# Designing a minibinder for a phospholipid transport protein

The target is the phospholipid transport system transporter-binding protein from Gammaproteobacteria.

Target sequence: MSERFTLEHRSDTQARVCGRIDVDNAARALAAGEPLSVARGRLEIDLKDLQSADSVTLAVLLAWSARARRSGGELVYRDVSPRLRSIAHLSDAEGLLGIESRDN

Starting binder: SEKKRKELEERLERLKAGKRLMEVGIMKEIYEAFLEPKPDSPEGIKKFEKFKKSVKEALEEFDKKIAEVEKELAEL

Co-folded model of the target and the binder:
Amino acid sequence: MSERFTLEHRSDTQARVCGRIDVDNAARALAAGEPLSVARGRLEIDLKDLQSADSVTLAVLLAWSARARRSGGELVYRDVSPRLRSIAHLSDAEGLLGIESRDN
Amino acid sequence: SEKKRKELEERLERLKAGKRLMEVGIMKEIYEAFLEPKPDSPEGIKKFEKFKKSVKEALEEFDKKIAEVEKELAEL
């Protein structure tokens, strides 16, 4: 139940999120992002295998990004699903997440 | 059953903790990280209101699930 998503560090500059973020695991997801807040520079987070795309998921991603910026770093989200990108656009959050126009 | 009641109580505790973190912690962190410190810029206020709407939708999902679990507990 509480293991429906994973946050995997691939290197000092790359991480990957797999599975689903939801209301049942949101507190754990927020806590799991704490190491991201100590990154220096840019940390790329691959969302290719993130299966959830709702307001709860967006809020967690925003919180991760905000914590990183407060510590002097920056998170850049890659391979954002079309649904999640659409939700971020409607919330005027694309720039805050560091989402680039297209993964080309 | 006793096992079901315990499972529901633990889930309810997780849901409430998650909602509290999202409601109090995330809104403050987003405001401090992304909005201009204490300027009343119309653009900054407008962006923040859109973020509040997105977070409000997330909080409603928490409330919906909390109500579902509370109903299940009441039926035990």

All structures and outcomes here are computed predictions, and none has been checked by experiment.

## 1. p.Ile26Val + p.Glu57Ser

Binder Ile26, in helix 1, rests against target Leu30 and Ala63, while Glu57, in helix 2, grazes target Ser55. What happens when both shrink?

Prediction: The pair is expected to help, so this candidate becomes the parent, the best design so far and the basis for comparison. Both residues keep their contacts, leaving the gain unexplained, and neither change can be credited alone.

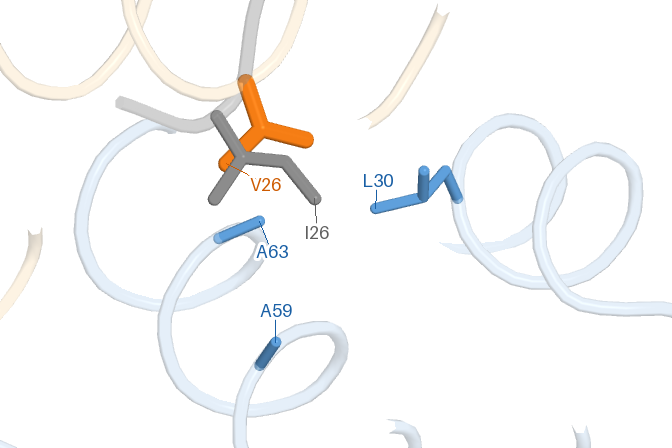
Binder p.Ile26Val, with the old side chain gray, the new one orange, and target Leu30, Ala59 and Ala63 blue. These views use one predicted model apiece and draw its polar contacts as dashes; the text follows the consensus of the predictions, so the two can differ.

## 2. p.Glu29Gln

Binder Glu29, in helix 1, forms a salt bridge with target Arg67. How does a neutral amide compare?

Prediction: It is expected to hurt, and the parent stays. Gln29 only brushes target Ala63, Ala66, Arg67 and Arg70. Since the size is similar, the lost charge is the likely cause.

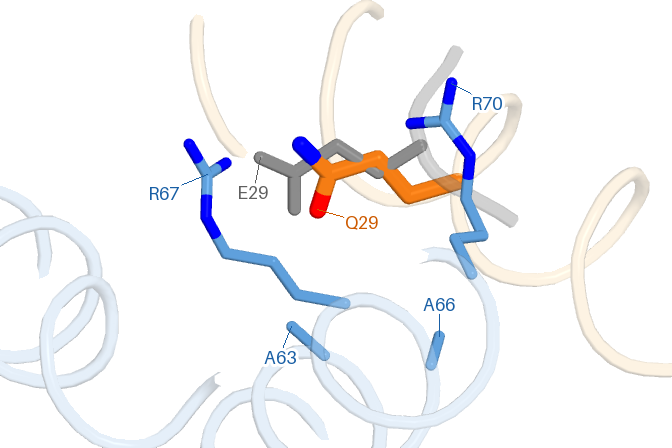
Binder p.Glu29Gln with target Ala63, Ala66, Arg67 and Arg70.

## 3. p.Ala33Arg

Binder Ala33, in helix 1, sits against target Ala66. What does a long, positive side chain do here?

Prediction: Arginine is expected to hurt and is dropped. It gives up the Ala66 contact and just reaches target Arg70. It may be too large for this spot, with like charges adding to the cost.

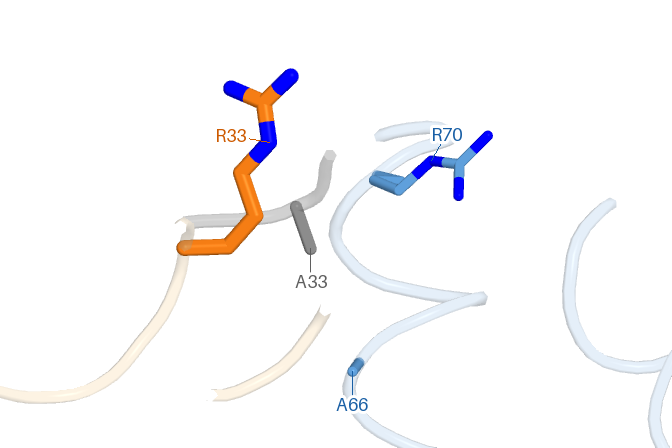
Binder p.Ala33Arg beside target Ala66 and Arg70.

## 4. p.Phe62Thr

In helix 2, binder Phe62 covers target Val23, Ala26 and Val56. What follows if threonine replaces it?

Prediction: This is expected to hurt badly, so Phe62 stays. The binder can no longer be placed reliably, leaving its contacts unknown. Small, polar threonine probably cannot cover this hydrophobic patch as the ring does.

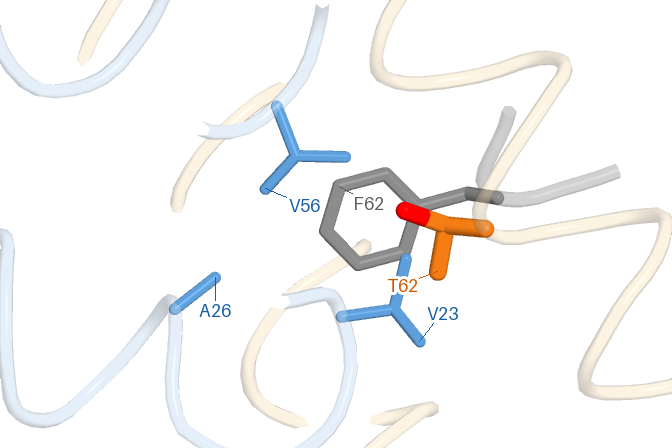
Binder p.Phe62Thr with target Val23, Ala26 and Val56.

## 5. p.Ser54Ile

Binder Ser54, in helix 2, lightly touches target Ser55, Leu58, Leu62 and Ser91. How does a branched hydrophobic residue fare?

Prediction: The change is expected to help and joins the parent. Ile54 settles against target Leu58, Ala59 and Ser91, plausibly burying surface that serine leaves uncovered. Elsewhere, binder Ile30 gains contact with target Leu62, and binder Ala33 with target Arg69 and Arg70.

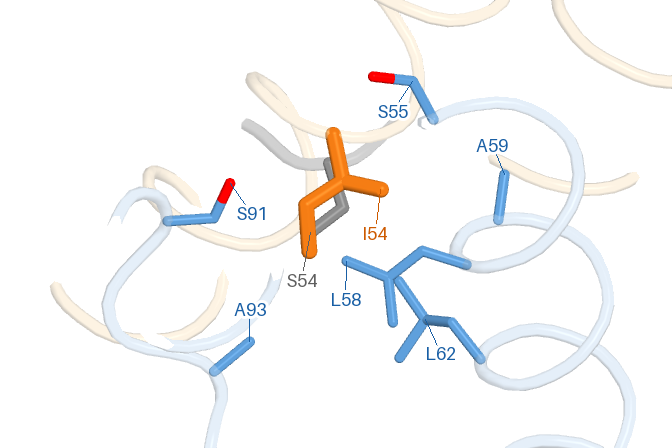
Binder p.Ser54Ile among target Ser55, Leu58, Ala59, Leu62 and Ser91.

## 6. p.Ala58His + p.Glu61Ile

Binder Ala58 and Glu61, a turn apart in helix 2, both meet target Val56. What do histidine and isoleucine do in their places?

Prediction: Together they are expected to hurt greatly, and neither is kept. His58 meets target Ser55, Val56 and Ala59, and Ile61 meets target Val23, Asp54, Ser55 and Val56. Among other shifts, binder Ala33 loses target Arg69 and binder Phe51 loses target Leu62. Histidine may crowd a tight junction, although its effect is not isolated.

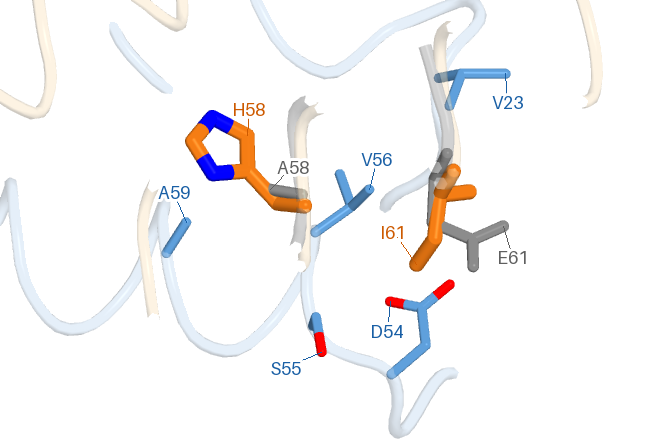
Binder p.Ala58His + p.Glu61Ile with target Val23, Asp54, Ser55, Val56 and Ala59.

## 7. p.Val26Trp

Binder Val26 lies against target Leu30 and Ala63. What is the effect of a large aromatic side chain?

Prediction: Tryptophan is expected to hurt severely, so valine remains. Trp26 contacts target Ala59, Leu62 and Ala63 and hydrogen-bonds to the Ala59 backbone, but leaves Leu30. Binder Ala33 and Phe51 again lose target Arg69 and Leu62, suggesting that the bulk disturbs the surrounding fit.

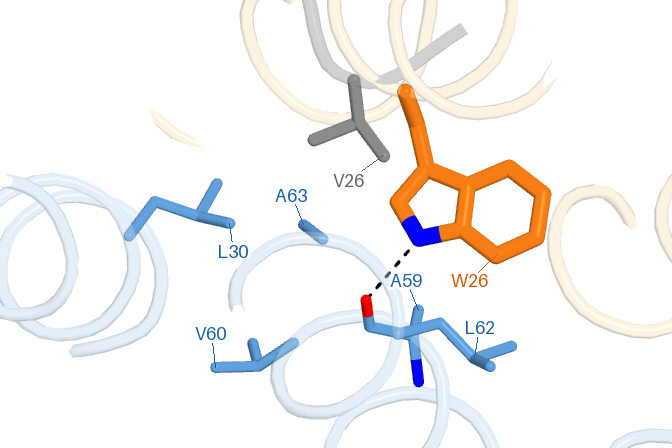
Binder p.Val26Trp near target Leu30, Ala59, Leu62 and Ala63.

## 8. p.Leu21Trp + p.Ile54Tyr

Binder Leu21, in helix 1, touches target Ala27 and Leu30, while binder Ile54 touches target Leu58, Ala59 and Ser91. What if both become aromatic?

Prediction: This candidate is expected to hurt badly and is set aside. Trp21 reaches target Leu30, Ala59 and Ala63, and Tyr54 adds hydrogen bonds to the target backbone at Ser55 and Ala59. However, binder Val26 loses its hold on Leu30 and Ala63. The rings probably displace existing packing, and either could be responsible.

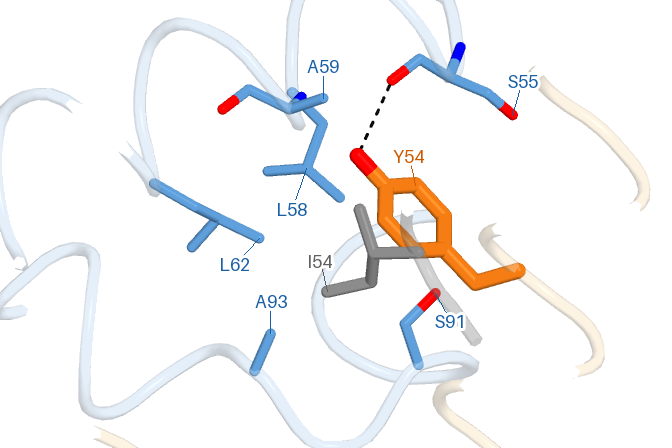
Binder p.Ile54Tyr with target Ser55, Leu58, Ala59 and Ser91.

## 9. p.Phe51Gly

Binder Phe51, in helix 2, leans on target Leu62. What comes of removing its side chain?

Prediction: Removal is expected to help, and Gly51 enters the parent. It only skims target Leu62 and Leu96, but binder Phe34 now meets Leu96 and binder Lys50 hydrogen-bonds to the backbone of target Asp92. Some contacts with target Arg69 and Ser91 disappear. Although glycine usually destabilizes helices, losing the ring may let neighbors settle better.

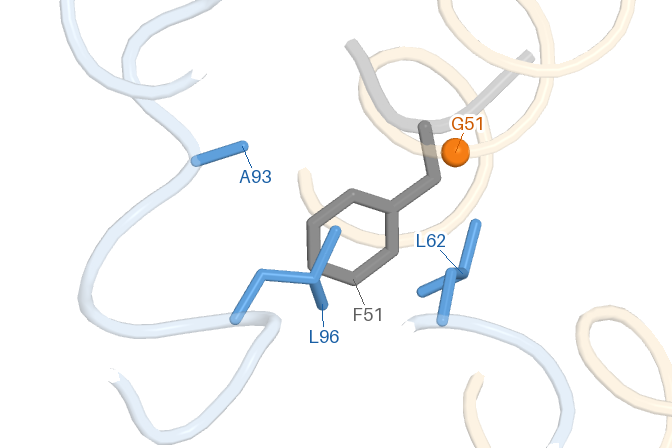
Binder p.Phe51Gly beside target Leu62, Ala93 and Leu96.

## 10. p.Ala33Tyr

Binder Ala33 still rests on target Ala66. How does tyrosine compare?

Prediction: The parent keeps alanine, as tyrosine is expected to hurt. Tyr33 lies against target Arg69 and Arg70, while binder Phe34 loses target Ala66 and Arg69. The new ring seems to make contact at its neighbor's expense.

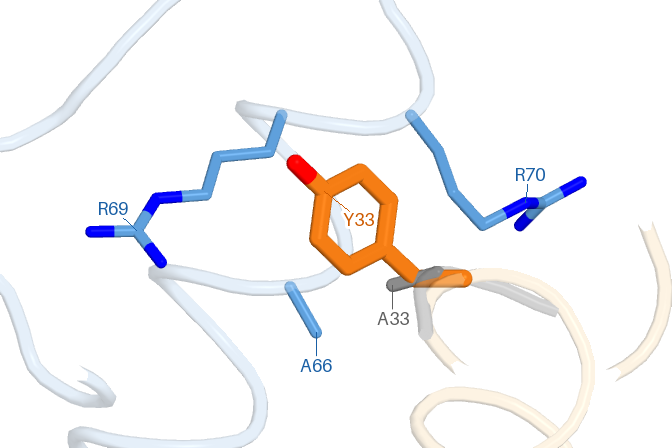
Binder p.Ala33Tyr with target Ala66, Arg69 and Arg70.

## 11. p.Met22Phe + p.Glu32Gly

In binder helix 1, Met22 touches target Ala59 and Glu32 forms a salt bridge with target Arg70. What if the first gains a ring and the second loses its side chain?

Prediction: Little difference is expected, and the parent stands. Phe22 adds target Ala26, while binder Leu21 loses target Ala27 and Leu30. Gly32 hardly reaches Arg70, but binder Glu36 takes up a salt bridge with it. Gains and losses may cancel.

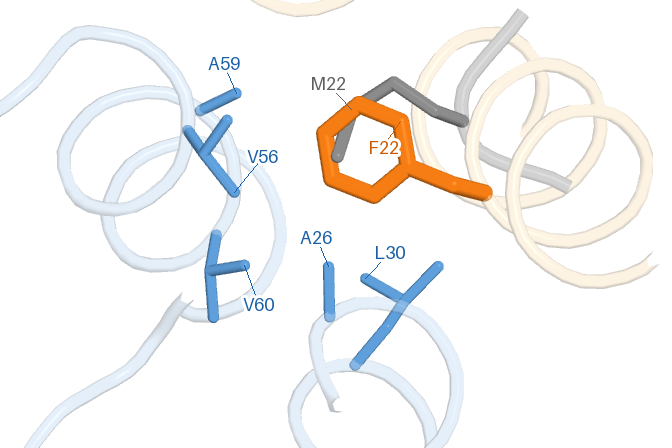
Binder p.Met22Phe among target Ala26, Leu30, Val56, Ala59 and Val60.

## 12. p.Ser57His

Binder Ser57 makes glancing contact with target Ser55. What does histidine do here?

Prediction: The change is expected to be neutral and is not adopted. His57 also just grazes Ser55, so this position probably contributes little directly to the interface.

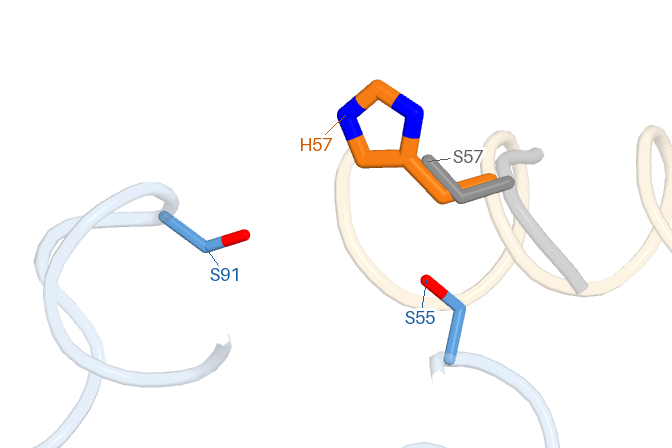
Binder p.Ser57His near target Ser55 and Ser91.

## 13. p.Glu32Tyr

Binder Glu32 lies along target Arg70 and pairs with its charge. How does an uncharged ring fare?

Prediction: It is expected neither to help nor to hurt, so Glu32 stays. Tyr32 keeps the contact without the salt bridge. That bridge appears dispensable, perhaps because binder Glu29 also pairs with Arg70 in the parent.

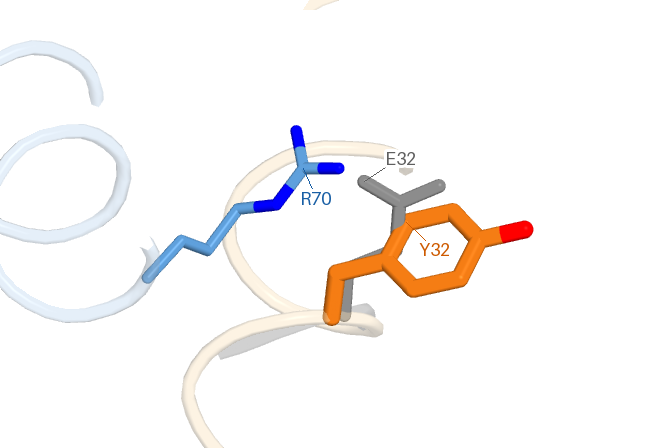
Binder p.Glu32Tyr beside target Arg70.

## 14. p.Arg11Lys

Binder Arg11, in helix 1, forms a salt bridge with Asp24 in a target loop. What happens with a different positive residue?

Prediction: No real effect is expected, and arginine is retained. Lys11 scarcely reaches Asp24, and binder Leu15 also loses contact with it. These interactions seem to carry little weight.

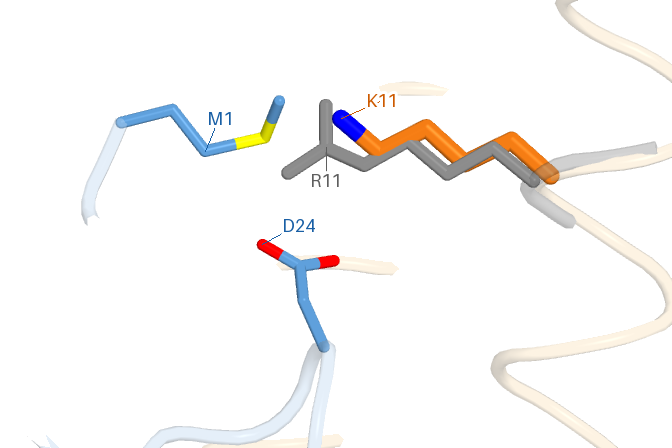
Binder p.Arg11Lys with target Met1 and Asp24.

## 15. p.Ala58Ile

Binder Ala58 sits against target Ser55 and Val56. What does a larger hydrophobic residue do?

Prediction: Isoleucine is expected to hurt greatly and is rejected. No dependable model of the complex emerges, so its contacts are unknown. The helices probably approach too closely for extra bulk, which would also fit the candidate carrying His58.

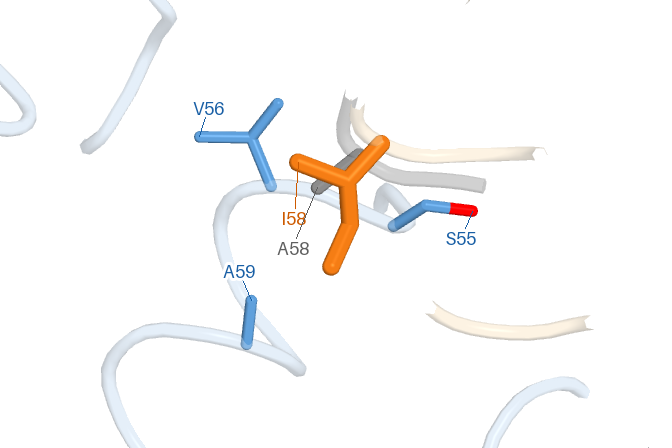
Binder p.Ala58Ile with target Ser55, Val56 and Ala59.

## 16. p.Glu32Trp + p.Ala33Leu

Binder Glu32 pairs with target Arg70, and binder Ala33 touches target Ala66. What if both become larger and hydrophobic?

Prediction: The combination is expected to hurt, leaving the parent in place. Trp32 meets Arg70 without a salt bridge, and Leu33 takes target Ala66 and Arg69 from binder Phe34. Earlier candidates point to leucine as the likelier cause, though neither change is tested alone.

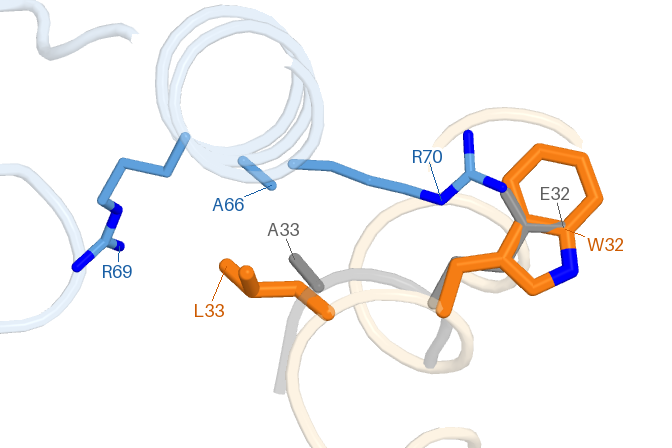
Binder p.Glu32Trp + p.Ala33Leu with target Ala66, Arg69 and Arg70.

## The best design

Candidate 9 is the best overall. It carries p.Ile26Val + p.Phe51Gly + p.Ser54Ile + p.Glu57Ser and is predicted to be far better than the start.

Final binder: SEKKRKELEERLERLKAGKRLMEVGVMKEIYEAFLEPKPDSPEGIKKFEKGKKIVKSALEEFDKKIAEVEKELAEL

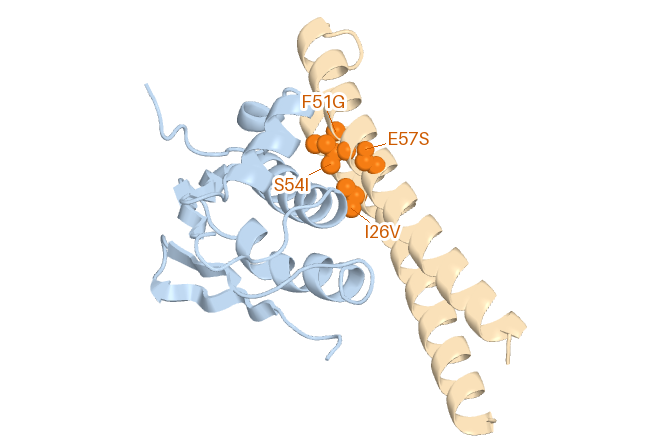
The final complex, with the target pale blue, the binder pale orange and side chains that differ from the start as orange spheres.

## What this target wants from a binder

The predictions favor hydrophobic side chains sized to their sites. Binder Phe62 supplies a ring over target Val23 and Ala26, and binder Ile54 a branched chain against target Leu58, Ala59 and Leu62. Compact Val26 covers target Leu30 and Ala63, while binder Phe34 spans target Ala66, Arg69 and Leu96. A negative charge is favored at binder position 29, opposite target Arg67, whereas the salt bridges from positions 11 and 32 appear optional.

Elsewhere on the binder, the predictions favor staying small, with alanine at 33 and 58 and glycine over phenylalanine at 51. They argue against tryptophan at 26 and paired large rings at 21 and 54, where new contacts come at the cost of existing ones.